# Fitting a nanobody to a mixed charged and nonpolar surface

Nonpolar side chains favor burial, whereas charged ones are costly to take out of water unless they find a partner. The site considered here, on 2-desacetyl-2-hydroxyethyl bacteriochlorophyllide A dehydrogenase from Desulforamulus putei, presents both kinds side by side on a largely helical surface. The binder is a 116-residue nanobody. Every structure and binding outcome below comes from prediction, not measurement.

Target sequence: MDVACLVEPLAVCVHAVRKSILKAGDTVAVLGGGPIGLLTAITARYAGASRVFVTEVSESRRDLARSLGFTVIDASQDPEAEILSLTRGNGADVVYEAAGVPATATLATRLVKITGQIVIVGVFKEPAKVDLQAVNFRELSLIGVRVYTPRDYEVAIDMLIKNQEIGRVISHKLPLEQAQEGIELMRGTGHSMKILLQP

Starting nanobody: QVQLQESGGGLVQAGGSLRLSCVASGRSISDFLSVWFRQAPGKERKFVAAIRGDGTLYAESVKGRFTISRDNAKNTVHLQMNSLKPEDTAVYYCHSYDTDSDELYWGKGTQVTVSS

A model of the two together, with the target as the first chain:
Amino acid sequence: MDVACLVEPLAVCVHAVRKSILKAGDTVAVLGGGPIGLLTAITARYAGASRVFVTEVSESRRDLARSLGFTVIDASQDPEAEILSLTRGNGADVVYEAAGVPATATLATRLVKITGQIVIVGVFKEPAKVDLQAVNFRELSLIGVRVYTPRDYEVAIDMLIKNQEIGRVISHKLPLEQAQEGIELMRGTGHSMKILLQP
Amino acid sequence: QVQLQESGGGLVQAGGSLRLSCVASGRSISDFLSVWFRQAPGKERKFVAAIRGDGTLYAESVKGRFTISRDNAKNTVHLQMNSLKPEDTAVYYCHSYDTDSDELYWGKGTQVTVSS
Repeated sequence: MDVACLVEPLAVCVHAVRKSILKAGDTVAVLGGGPIGLLTAITARYAGASRVFVTEVSESRRDLARSLGFTVIDASQDPEAEILSLTRGNGADVVYEAAGVPATATLATRLVKITGQIVIVGVFKEPAKVDLQAVNFRELSLIGVRVYTPRDYEVAIDMLIKNQEIGRVISHKLPLEQAQEGIELMRGTGHSMKILLQP
Repeated sequence: QVQLQESGGGLVQAGGSLRLSCVASGRSISDFLSVWFRQAPGKERKFVAAIRGDGTLYAESVKGRFTISRDNAKNTVHLQMNSLKPEDTAVYYCHSYDTDSDELYWGKGTQVTVSS
């Protein structure tokens, strides 16, 4: 059973969703269809999001996201216009940035509703530009998340026990090396962030 | 309030077997998520196996060799460890999560040492 390798990456995504303002029935956009992006989308749906959009440039990753039941947006084809059209001009209640690249950092403020939230889940290797005028003028919340708590790890285990078929599909179709590298990078930079798997 | 006590650890030669038990007192843990973790010296505590209801999950490194089970009449969770390897050497911790109270419980651990 290969799904157990997903516990740690899923715990990161559980942490991100639990730190967010997401409420049942909300619309969500996830930027990036890699392992972190898809696990975040699954977690947001589990938490009660009624619509989950996934933006992604890779056709194979878009196909996988679609097979998991998400509405998929080609990030190379004006994703702002498409998401605004699908949301009657309003955007998403919560945007999860899960790619860690400059393009999605720029895009995030264009996809979120006025007074909505952007959650940075992706690991950026370098500082990225964020439109602070949009943050100010649209009264946006922008938060970072890091690794996970023991509670998030427990929730991830329970989710995988209940959803092993989905976990099996993800573990077979997506290489997890980059997600694991991102987790290790987050651990190496924090002095106060400890994994509370210890008593 | 729940207290967890592990037993069944010890020294065993590679290829051998051990059965760990985790006895809970205070309340029934039949509805809890129960998890075994292990911690080798100088390393992080790592997931080994979990059980909730009829569902189980295993770390890849122990799949096919270890079996988690529950005896609800005795309020006990077991870890049957077969085909043990030196890399299985660790302190094994019993862990339970009560979804109703959102409380986490840990045992004090039991040492497993696998000699080559």

Numbering runs sequentially along each chain and follows no antibody scheme. In the starting model, binder residues L33, V35, F37, F47 and L57 cover a patch that includes target A4, Y153, I157 and I161. Binder R52 forms a salt bridge with target D158, binder D102 forms one with target R151, and binder H95 hydrogen-bonds to target E154. Each round edits the incumbent, the best design so far.

## Round 1: D54E

With D54E, the predicted affinity of the binder for the target stays about where it was. Neither aspartate nor the longer glutamate makes a lasting target contact from this CDR2 position. Binder R45 stops packing against target Q198, at no evident cost. The starting design remains the incumbent.

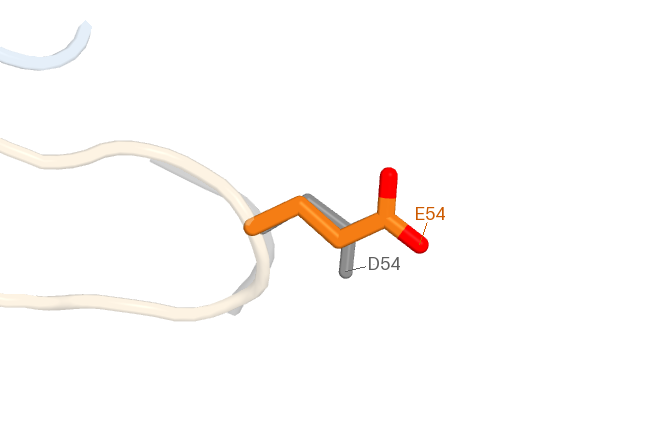
The D54E edit, with the old side chain gray and the new one orange; target residues, blue in the close-ups, are too distant to appear here. These views use one predicted model apiece and draw its polar contacts as dashes; the description keeps to bonds found in a majority of the models.

## Round 2: V35K, R52E and H95R

With V35K, R52E and H95R introduced, predicted affinity falls sharply. In the incumbent, V35 rests against target I157, R52 pairs with target D158, and H95 hydrogen-bonds to target E154. The variant cannot be placed reliably on the target. A lysine beside a nonpolar residue, a glutamate facing another acid and a bulky arginine could each be harmful, but their effects are not separated. All three are discarded.

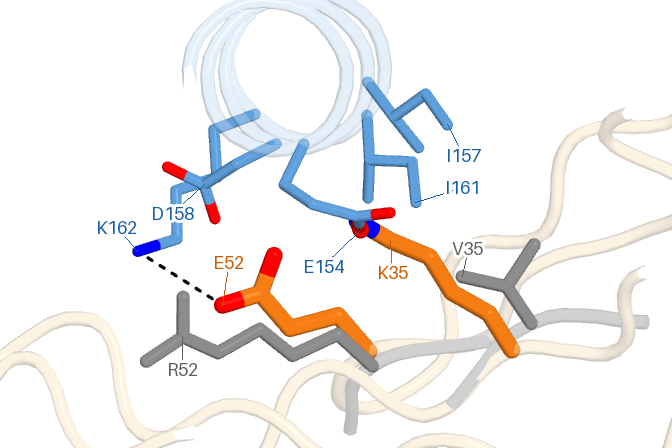
R52E and V35K with target E154, I157, D158, I161 and K162.

## Round 3: R52N

Introduced into the incumbent, R52N produces essentially no net change in modelled binding. The CDR2 arginine forms a salt bridge with target D158 but also lies near the positive target K162. Asparagine hydrogen-bonds to D158 instead, so the lost attraction may be offset by relief from repulsion. The incumbent keeps R52.

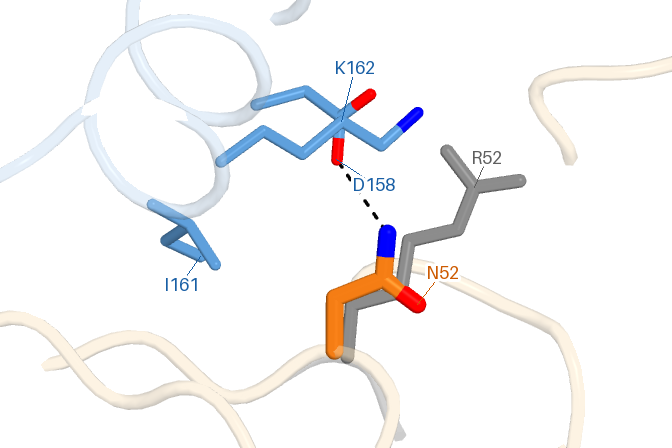
R52N with target D158, I161 and K162.

## Round 4: A59P

Provided A59P is present, the binder's hold on the target is predicted to tighten. Alanine at this CDR2 position only grazes target A4, and proline grazes target D2 and A4. Such light contacts do not explain the gain, although proline may help by restricting the backbone. A59P is carried forward.

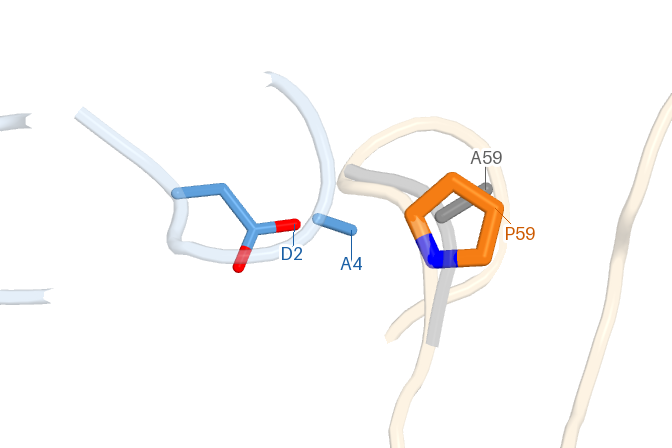
A59P with target D2 and A4.

## Round 5: L104R

With L104R, computed affinity rises substantially. The CDR3 leucine merely brushes target P150 and E154, whereas arginine lies against E154 and forms a salt bridge with it. Giving this acid a positive partner probably accounts for the gain, even though binder D102 now also sits near its negative charge. L104R joins the incumbent.

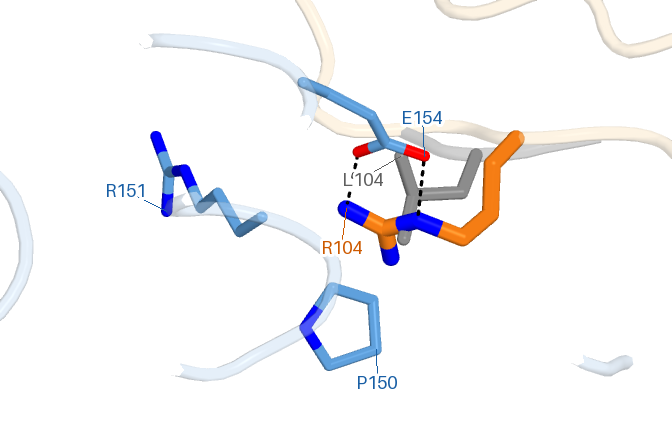
L104R with target P150, R151 and E154.

## Round 6: L57A

With L57A introduced, predicted affinity falls steeply. The CDR2 leucine nestles against target V3, A4 and I161, and the alanine variant has no dependable bound model. A methyl group is probably too short to span this nonpolar patch. L57 stays.

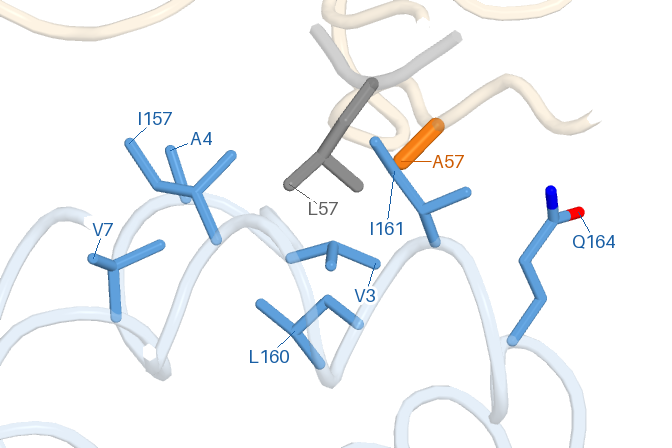
L57A with surrounding target residues, including V3, A4 and I161.

## Round 7: L33Y

Introduced into the incumbent, L33Y produces a large loss in modelled binding. Leucine in CDR1 lies against target E154 and I157. No convincing complex emerges with tyrosine, so its contacts are unknown, but its larger, rigid ring may not fit the same space. The edit is dropped.

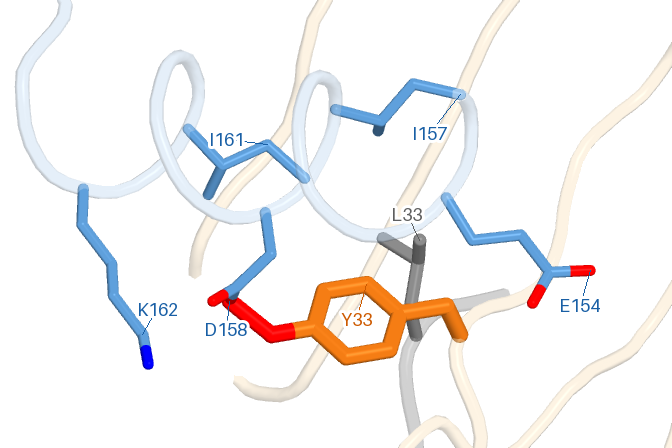
L33Y with target E154, I157, D158, I161 and K162.

## Round 8: A50V

When A50V is present, the binder's hold is expected to loosen greatly. Alanine in CDR2 just reaches target I157 and I161, and valine packs against both. However, binder L33 loses its packing with target E154, and binder V35 loses its own with I157. The added bulk appears to gain local contact at its neighbors' expense. A50 is retained.

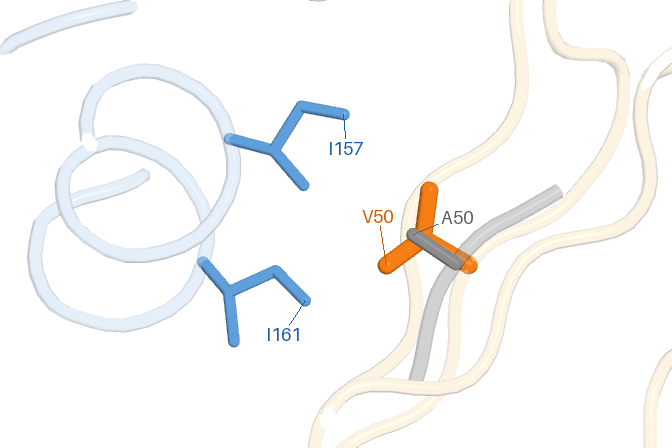
A50V with target I157 and I161.

## Round 9: R52H, Y97V and D100R

With R52H, Y97V and D100R, predicted affinity rises. In the incumbent, R52 pairs with target D158, touches target I161 and lies near target K162. Histidine hydrogen-bonds to D158 and packs against it, without that like-charge pairing with K162. In CDR3, valine keeps the packing that tyrosine makes with target E154, while position 100 has no persistent target contact before or after.

Elsewhere, binder F47 gains packing with target I157, binder P59 loses packing with target A4, and binder D102 no longer sits close to E154. No single edit can be credited, and all three are carried forward.

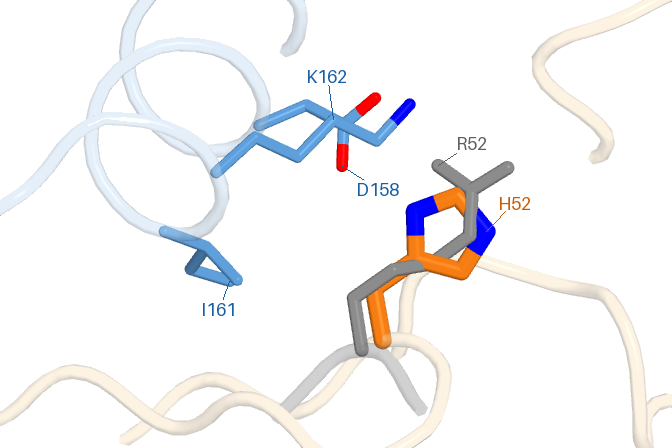
R52H with target D158, I161 and K162.

## Round 10: T56G

With T56G introduced, computed affinity drops sharply. The CDR2 threonine hydrogen-bonds through its backbone to target Q164, and the glycine variant has no reliable placement. Glycine could in principle make the same bond, so added loop flexibility is a plausible cause. T56 stays.

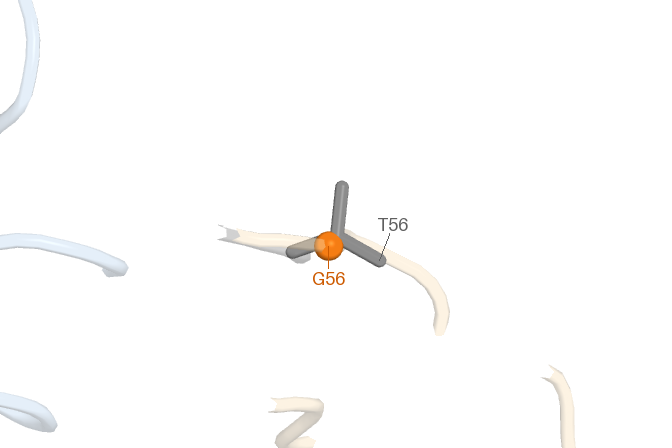
T56G, with the variant laid onto the earlier design's pose and no target residue near enough to draw.

## Round 11: D102L

Introduced into the incumbent, D102L produces a major loss in predicted binding. The CDR3 aspartate packs against target R151 and forms a salt bridge with it. Leucine instead meets target Y148, P150 and Y153, with the binder in a different pose. This suggests that the charge pair helps to position the binder. D102 is kept.

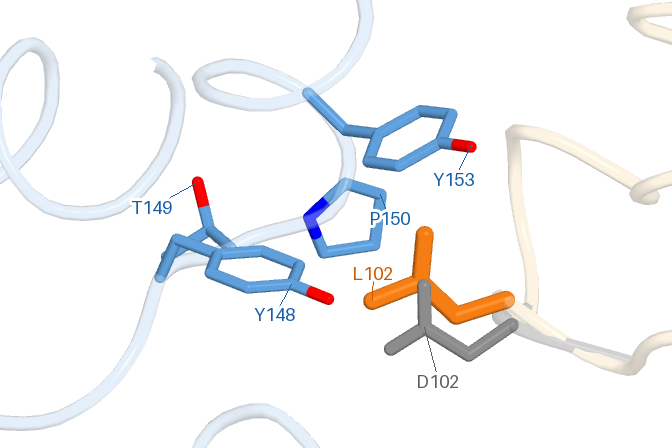
D102L, with the old binder laid onto the new pose, beside target Y148, T149, P150 and Y153.

## Round 12: L57V

With L57V present, the binder's hold is predicted to loosen considerably. Valine keeps the contact with target I161 but loses those with target V3 and A4. Binder F47 gains contact with target V7, and binder E44 comes near the like-charged target E8. As with alanine, insufficient reach is the likely problem, and the edit is discarded.

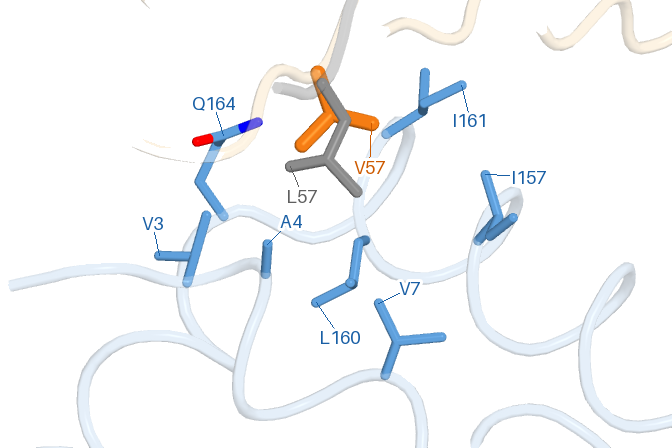
L57V with nearby target residues, including V3, A4, V7 and I161.

## Round 13: A50P

With A50P, modelled affinity falls a long way. Alanine lightly touches target I157 and I161, while the proline variant yields no trustworthy complex. Like valine, proline adds bulk where room seems limited, and it may also distort the backbone. The incumbent is unchanged.

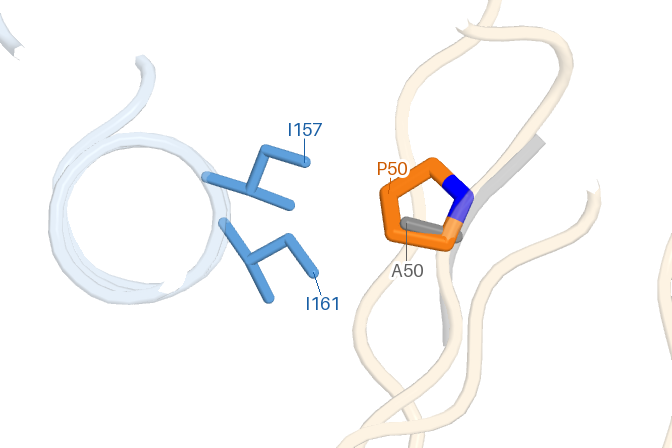
A50P, with the variant laid onto the earlier design's pose, beside target I157 and I161.

## Round 14: H95Q, V97A and R104N

With H95Q, V97A and R104N introduced, predicted affinity falls heavily. All three CDR3 positions face target E154. Q95 preserves the hydrogen bond and packing, and A97 still packs there, but N104 loses the salt bridge and scarcely reaches the acid. Binder D102 also stops packing against target R151. Round 5 makes the lost arginine a likely contributor, although this variant does not isolate it. None of the edits is kept.

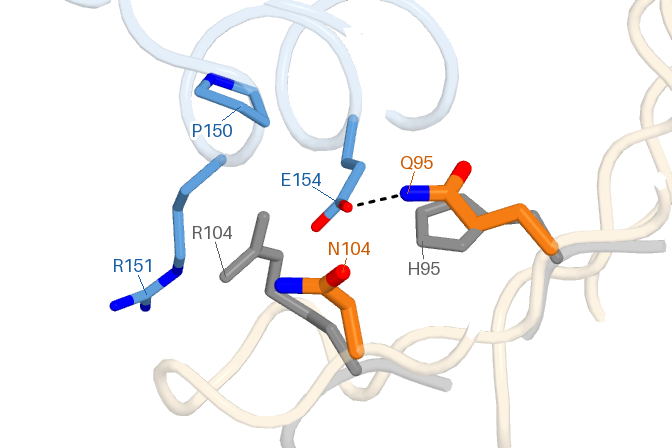
R104N and H95Q with target P150, R151 and E154.

## Round 15: D102E

Introduced into the incumbent, D102E produces no appreciable change in computed binding. Glutamate preserves the packing and salt bridge with target R151 and adds a bridge to target R18. The new pair may be offset by the cost of ordering a longer side chain. The incumbent keeps D102.

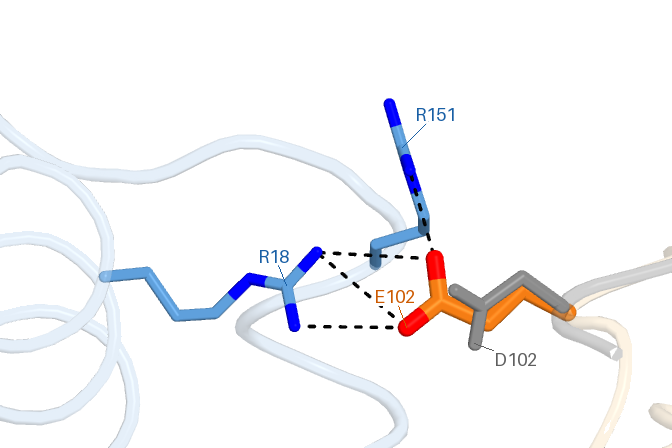
D102E with target R18 and R151.

## The resulting design and what the site favors

The best design is the incumbent from round 9, carrying R52H, A59P, Y97V, D100R and L104R. It is predicted to bind far better than the starting nanobody, and its interface is modelled with confidence.

Final nanobody: QVQLQESGGGLVQAGGSLRLSCVASGRSISDFLSVWFRQAPGKERKFVAAIHGDGTLYPESVKGRFTISRDNAKNTVHLQMNSLKPEDTAVYYCHSVDTRSDERYWGKGTQVTVSS

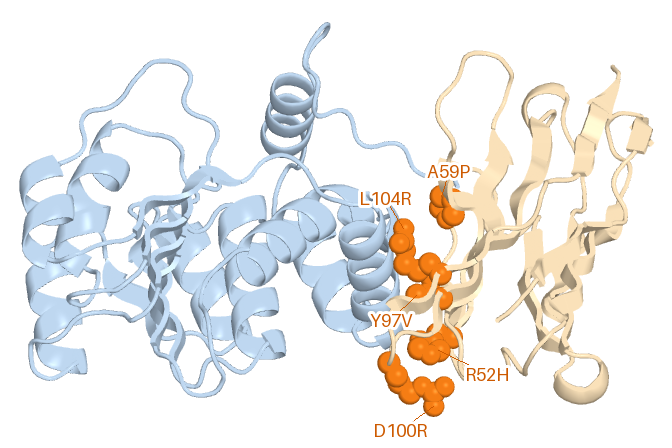
The whole final complex, with the target pale blue, the binder pale orange and the side chains that differ from the start as orange spheres.

The predictions favor complementary charges in CDR3: arginine at binder position 104 for target E154, alongside the hydrogen bond from binder H95, and either aspartate or glutamate at 102 for target R151. At binder position 52, a hydrogen-bonding side chain appears sufficient for target D158.

Over the nonpolar patch, they favor closely matched sizes. Binder L57 spans target V3, A4 and I161, while binder L33, V35, F37 and F47 together cover target Y153 and I157, with a small alanine at binder position 50. In CDR2 they also prefer proline at 59 and threonine over glycine at 56, possibly for backbone stability. On the same predicted evidence, the binder changes to avoid are a shorter side chain at 57, extra bulk at 50, tyrosine at 33 and a nonpolar replacement for the acid at 102.